# Nanobody design against the dinitrogenase iron-molybdenum cofactor protein

Our target was the dinitrogenase iron-molybdenum cofactor protein, or possibly one domain of it.

Target sequence: MSMKVAIACTLGKVAEHFGYCEKFVIYEIEAGKIKSKEEVKNPGHVPGYLPKFLKEKGVDIVIAGGIGPRAINLLNSFNIKVISRVSGNEKEVIENFLKGELKEMSRSCKE

Starting nanobody, numbered sequentially along the chain: QVQLVESGGGLVQPGRSLRLSCAASGYEYVVIFMAWYRQAPGKQRELVASIWSDGDANYADSVKGRFTISRDNGKNTVYLQMNSLKPEDTAVYYCNVGFSDYWGQGTQVTVSS

Co-folded model of the target and the binder:
Amino acid sequence: MSMKVAIACTLGKVAEHFGYCEKFVIYEIEAGKIKSKEEVKNPGHVPGYLPKFLKEKGVDIVIAGGIGPRAINLLNSFNIKVISRVSGNEKEVIENFLKGELKEMSRSCKE
Amino acid sequence: QVQLVESGGGLVQPGRSLRLSCAASGYEYVVIFMAWYRQAPGKQRELVASIWSDGDANYADSVKGRFTISRDNGKNTVYLQMNSLKPEDTAVYYCNVGFSDYWGQGTQVTVSS
Repeated sequence: MSMKVAIACTLGKVAEHFGYCEKFVIYEIEAGKIKSKEEVKNPGHVPGYLPKFLKEKGVDIVIAGGIGPRAINLLNSFNIKVISRVSGNEKEVIENFLKGELKEMSRSCKE
Repeated sequence: QVQLVESGGGLVQPGRSLRLSCAASGYEYVVIFMAWYRQAPGKQRELVASIWSDGDANYADSVKGRFTISRDNGKNTVYLQMNSLKPEDTAVYYCNVGFSDYWGQGTQVTVSS
């Protein structure tokens, strides 16, 4: 079975905010291997649009540094799992993901 | 290198409880997704329960309300509390780290009179 993982990216790193990322890097993964990679420019910050856009791309999992609760709820309603508080270079992130792990952002006292 | 070690299986009477553990080693960071599968003689391996690093858990219908999956992220260890065990739960139980081909050796659970 294959799955699609989208990483919200800015300047080659996981974006700190899902909605304001530069682009999405979408990996298709099958049997633990990357089958394809697609980079899609962020189509624009319109309320409610990004989750639907990713659903239409067939995305199963979204990785980002931060994401607001309304976006999380909408993504979850499309059966898209959100993995937040992730940091690092996007190539490292996908490599770690294939191993089954992700590096988390440092936790702040306000969270 | 990644290693998964299951423990806690055994022979128990119907209605009793067991707690399975699986320790994942060889990881530098938090393991994203861990799952328990089981395989009974003559049947295909089936998903029993799974849990994300944020604690979000899912269960097979056959075990809902009886089994509880949990995890300790500091130890990259997943647990399966199995209550109200039935003969139908007899199987080898396997731990898996999702999105990868890492599996444990399995631990036998036998429920019989």

Every structure and binding effect here came from computation, and none from measurement.

## 1. Y102V

Our first change, Y102V in CDR3, was predicted to improve binding. The binder's Tyr102 had rested against target Lys99, whereas the smaller valine made no lasting contact. The binder's Tyr27 also lost its hydrogen bond to the backbone of that lysine. Those losses do not explain a gain, but they suggest that neither interaction was essential. This candidate became the parent sequence.

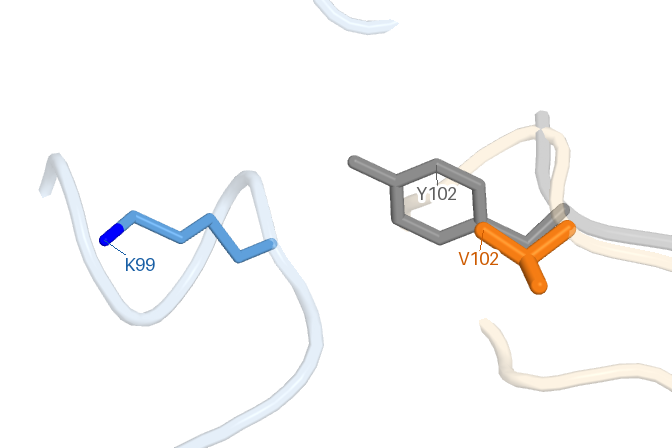
Y102V near target Lys99, with the old side chain in gray, the new one in orange and the target's residues in blue. Only one of the repeated predictions is pictured each time, with dashes for its possible hydrogen bonds; only those that persist from model to model count as bonds in the text.

## 2. S53N

S53N, in CDR2, was predicted to be neutral. The serine had no persistent contact with the target, and the longer asparagine only grazed target Ile83 and Glu104. There seemed to be room for a larger polar group here, but little for it to do. We kept the parent sequence.

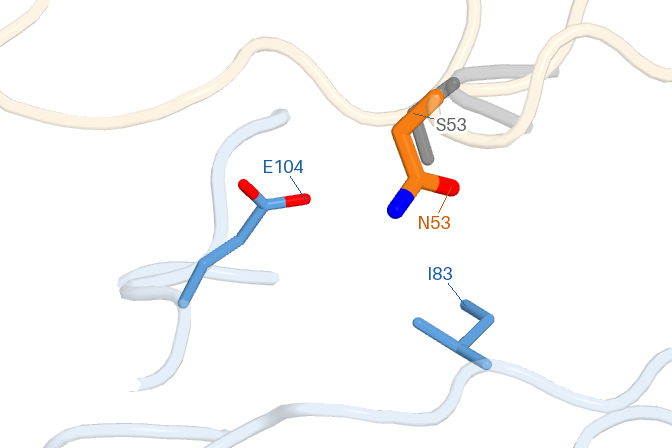
S53N with target Ile83 and Glu104.

## 3. S100G

Back in CDR3, S100G was predicted to be beneficial. The binder's Ser100 had leaned on target Lys99. With glycine in its place, that contact gave way to a hydrogen bond between the binder's main chain and that of target Leu98. Glycine allows backbone angles that other residues find costly, so it may have let the loop settle against the end of the target's helix. S100G joined Y102V in the parent sequence.

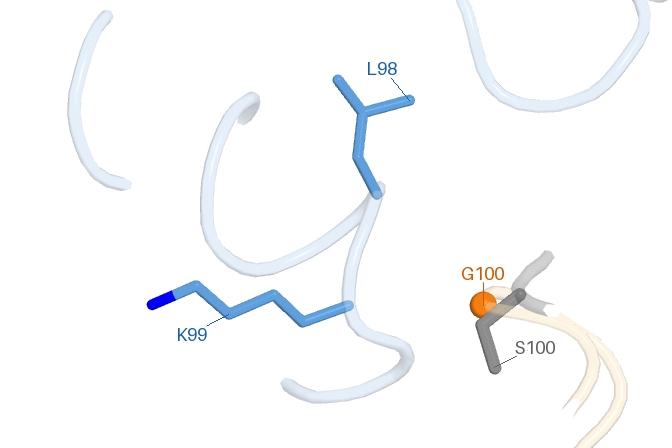
S100G with target Leu98 and Lys99.

## 4. Y29R

With Y29R, in CDR1, predicted affinity was far lower. Look at what the binder's Tyr29 had been doing: it lay against target Asn96, Glu101, Leu102 and Lys103, and it made a backbone hydrogen bond with Glu101. The arginine candidate could not be placed reliably on the target. Plausibly, a flexible charged chain was a poor substitute for a broad ring. Tyr29 stayed.

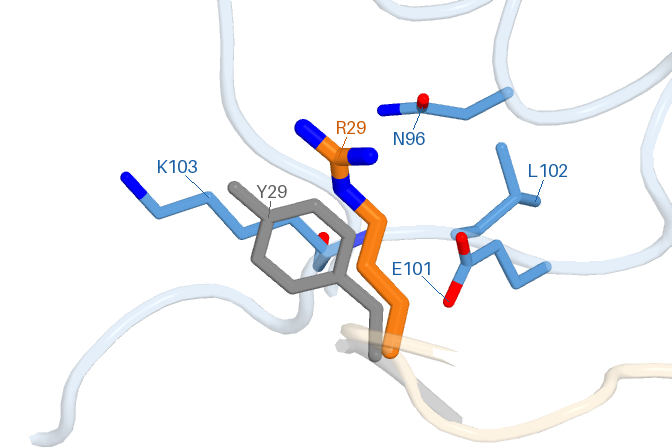
Y29R laid onto the parent's pose, with target Asn96, Glu101, Leu102 and Lys103.

## 5. V30P

Next door, V30P was predicted to be severely damaging. The binder's Val30 had touched target Glu104 and shared a main-chain hydrogen bond with target Leu102. No trustworthy binding arrangement emerged with proline. Proline lacks an amide hydrogen and restricts the backbone, and either property could have disrupted the pairing of CDR1 with the target's loop. We set it aside.

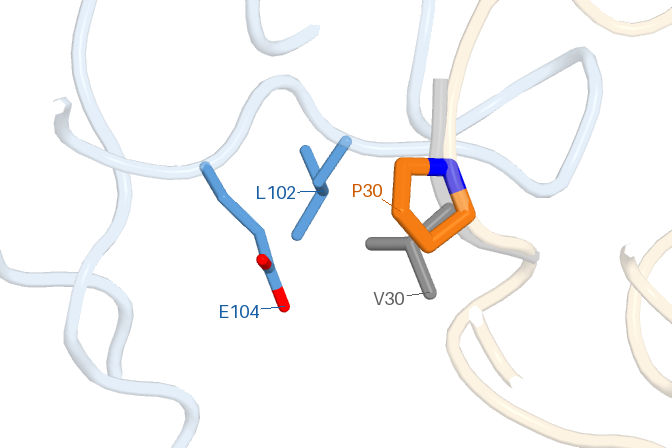
V30P superimposed on the parent's pose, with target Leu102 and Glu104.

## 6. D54N

D54N, in CDR2, was predicted to impair binding greatly. The binder's Asp54 had formed a salt bridge with Lys81, on a strand of the target, and with asparagine the position of the nanobody became uncertain. Asparagine has nearly the same size and shape as aspartate, so the missing negative charge was the likely cause. The binder's Asp56, which paired with the same lysine in the parent sequence, apparently could not compensate. The aspartate was retained.

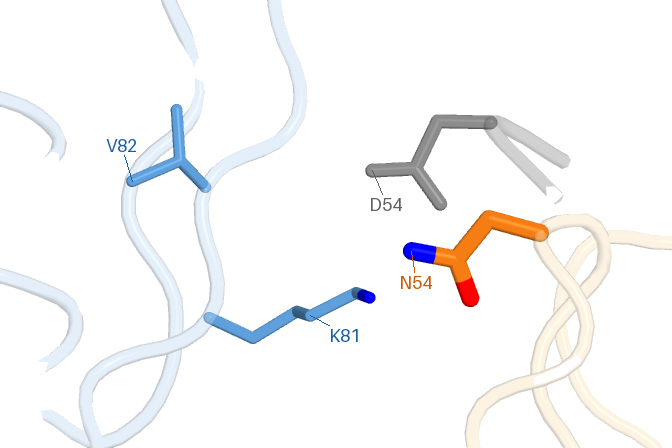
D54N with target Lys81 and Val82.

## 7. V30N

Predicted affinity was lower with V30N. The asparagine preserved the main-chain bond to target Leu102 and hydrogen-bonded to target Glu104, where valine had simply made close contact. Elsewhere, the binder's Trp52 gained contact with target Ile61 and Ile83, and its Phe99 gained a main-chain bond to target Leu98. However, Phe99 lost contact with target Ile61, and the binder's Ile32 with target Glu101.

So new hydrogen bonds did not guarantee a better candidate. The shifted packing may have outweighed them, or valine's branched side chain may have shaped the loop better. Val30 remained.

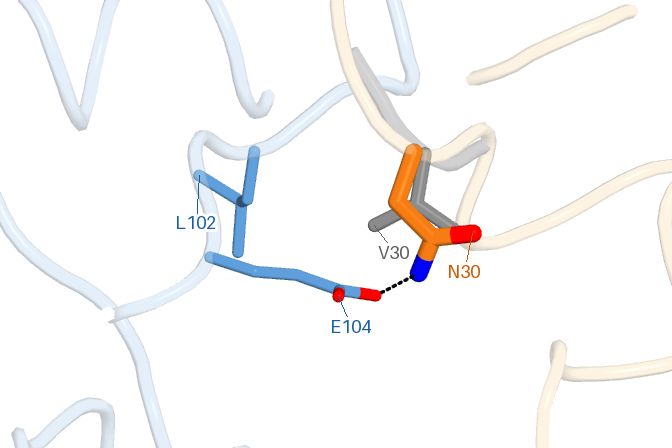
V30N with target Leu102 and Glu104.

## 8. I32L

The CDR1 change I32L was predicted to be deleterious. The binder's Ile32 had nestled against target Phe97, Gly100, Glu101 and Leu102, with a main-chain hydrogen bond to that glycine. Leucine kept all of this and also reached target Ile83, so the contacts alone do not account for the result. Perhaps moving the branch one carbon outward gave a less comfortable fit. We stayed with isoleucine.

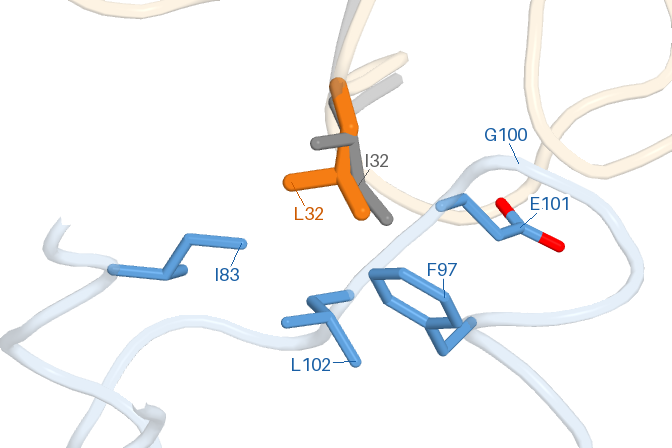
I32L with target Ile83, Phe97, Gly100, Glu101 and Leu102.

## 9. Y29K

Y29K was predicted to be strongly deleterious. The tyrosine's contacts with target Asn96 and the stretch from Glu101 to Lys103 had no dependable counterpart, because the modelled complex was uncertain. As with arginine, we might suspect the positive charge next to target Lys103, but both changes also removed the ring, so they could not separate the two explanations. The parent sequence stood.

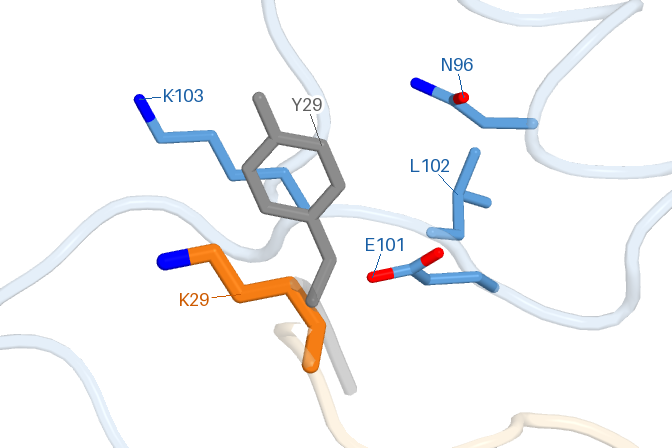
Y29K with target Asn96, Glu101, Leu102 and Lys103.

## 10. Y29V

For Y29V, predicted affinity was much lower. Valine is uncharged and hydrophobic, yet this candidate also lacked a convincing placement. Positive charge therefore could not be the whole story at this position. Valine was probably too short to cover the surface that tyrosine had spanned, from Asn96 in the target's helix to Lys103 in its loop. This change was dropped.

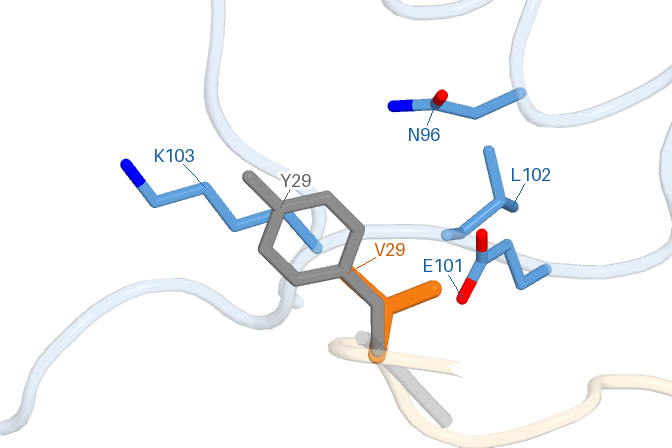
Y29V laid onto the parent's pose, with target Asn96, Glu101, Leu102 and Lys103.

## 11. Y29T

Y29T was predicted to be highly damaging. Threonine offered a hydroxyl group, as tyrosine had, but on a short side chain, and no reliable complex resulted. What arginine, lysine, valine and threonine all lacked was the large, flat aromatic ring. The simplest inference is that this ring anchored CDR1 against target Asn96, Glu101, Leu102 and Lys103. We kept Tyr29.

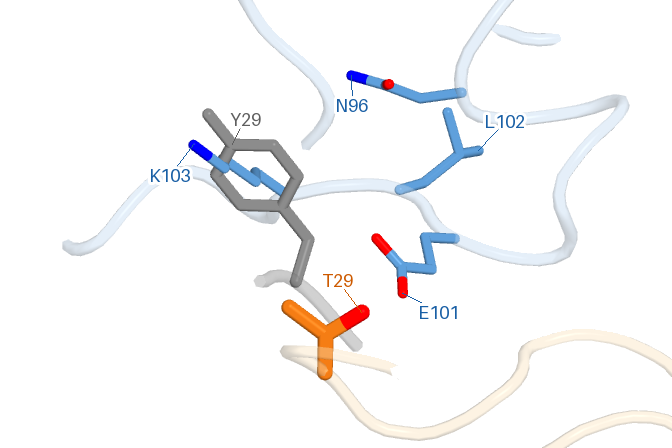
Y29T with target Asn96, Glu101, Leu102 and Lys103.

## 12. Y27R

Earlier in CDR1, Y27R was predicted to impair binding sharply. The binder's Tyr27 had rested on target Glu101, and you might expect arginine to suit an acidic neighbor. Yet the candidate had no well-defined binding mode. The ring may have mattered for packing or for holding CDR1 in shape, and target Lys99 nearby may have disfavored another positive charge. Tyr27 stayed in place.

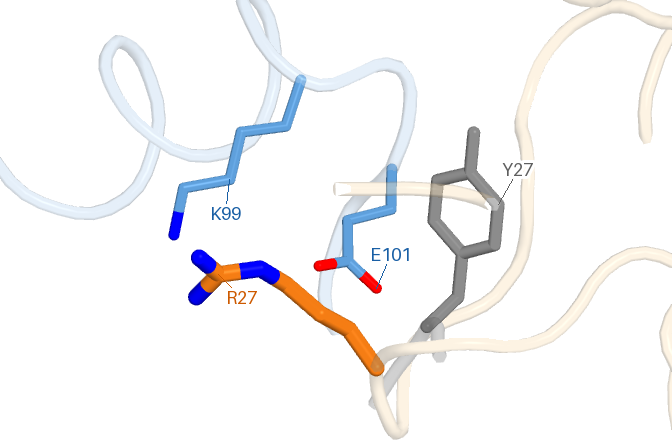
Y27R superimposed on the parent's pose, with target Lys99 and Glu101.

## 13. V31L

Predicted affinity was substantially lower for V31L, also in CDR1. The binder's Val31 had only brushed target Gly100 and Glu101. Leucine pressed more fully against Glu101, but the binder's Tyr27 lost its own contact with that residue. The larger side chain may have crowded the tyrosine away, which would mean that even a position with little direct contact had tight limits on size. We kept the valine.

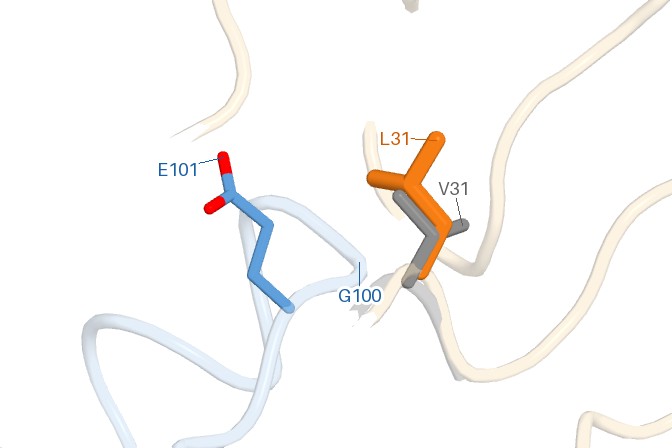
V31L with target Gly100 and Glu101.

## 14. F33L

F33L, at the end of CDR1, was predicted to be advantageous. Neither phenylalanine nor leucine made sustained contact with the target, so the interface offered no direct explanation. A smaller hydrophobic side chain might have packed better within the nanobody and helped to position its neighbor Ile32, though that is conjecture. F33L entered the parent sequence alongside S100G and Y102V.

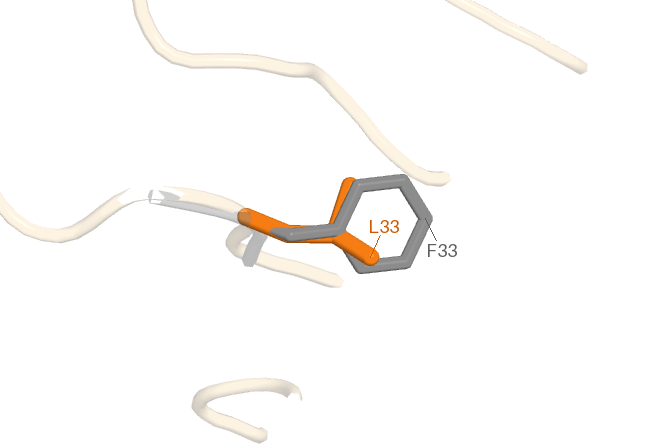
F33L, with no target residue close enough to be drawn.

## 15. I32V

I32V was predicted to impair binding. Valine maintained the main-chain bond to target Gly100 and the packing against target Gly100, Glu101 and Leu102, but being one carbon shorter it no longer reached target Phe97. Recall that leucine had reached Phe97 and still fared worse than isoleucine. Together, the two candidates suggest that this site needed both isoleucine's length and its branching close to the backbone. Ile32 was retained.

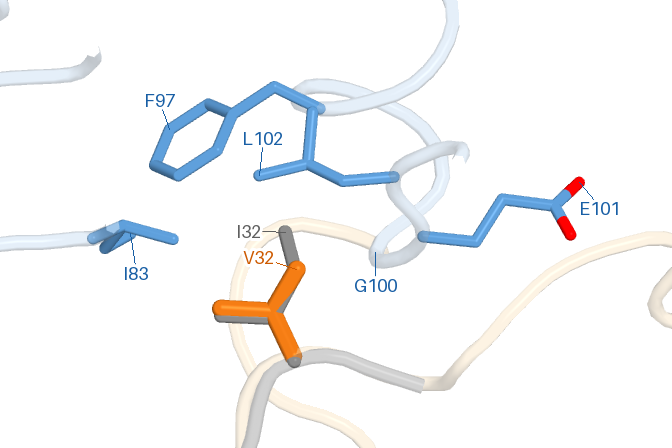
I32V with target Ile83, Phe97, Gly100, Glu101 and Leu102.

## 16. G100N

In CDR3, G100N was predicted to be damaging. In this parent sequence, the binder's Gly100 made only light contact with target Leu98, Lys99 and Gly100. Asparagine added a hydrogen bond to the backbone of target Lys99, evidently without net benefit. Since glycine had also outperformed serine, its small size or backbone freedom probably mattered more than any particular bond. The glycine stayed.

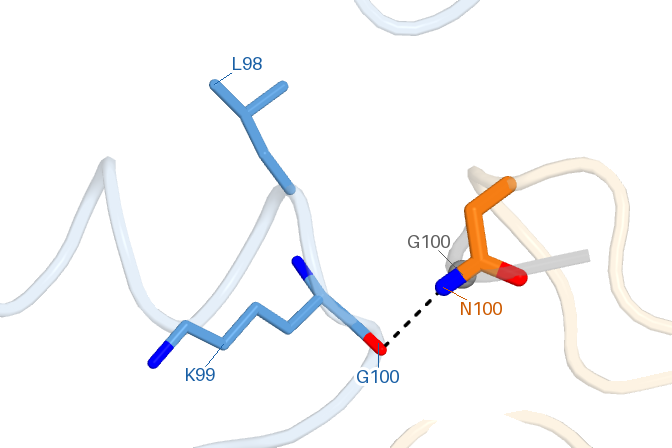
G100N with target Leu98, Lys99 and Gly100.

## The final design and what this target favors

The best design combined F33L, S100G and Y102V. Its predicted binding was far better than that of the starting nanobody, and its interface was modelled with confidence.

Final sequence: QVQLVESGGGLVQPGRSLRLSCAASGYEYVVILMAWYRQAPGKQRELVASIWSDGDANYADSVKGRFTISRDNGKNTVYLQMNSLKPEDTAVYYCNVGFGDVWGQGTQVTVSS

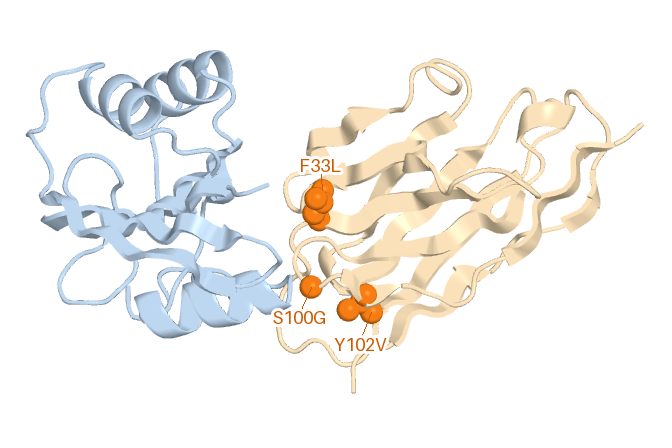
The whole final complex, with the target in pale blue, the binder in pale orange and the side chains that differ from the start as orange spheres.

So what did the predictions favor? Above all, they favored a CDR1 lying along the target's loop from Gly100 to Glu104, held by backbone hydrogen bonds from the binder's Glu28, Tyr29, Val30 and Ile32. They preferred tyrosine at binder positions 27 and 29, although no other aromatic residue was tried. They also preferred compact valines at 30 and 31, and isoleucine at 32 to reach target Phe97.

In CDR2, the predictions favored negative charge facing target Lys81, supplied by the binder's Asp54 and Asp56, with Trp52 lying against the same lysine. In CDR3, the binder's Phe99 covered a hydrophobic patch formed by target Met3, Ile61 and Phe97. Of these four binder residues, only Asp54 was tested by a change.

The gains came from smaller side chains outside those main contacts: leucine at binder position 33, glycine at 100 and valine at 102. The predictions argued against removing the CDR1 tyrosine rings, putting proline at 30, enlarging 31, reshaping 32 or neutralizing 54, and against accepting a polar side chain at 30 or 100 merely because it added a hydrogen bond.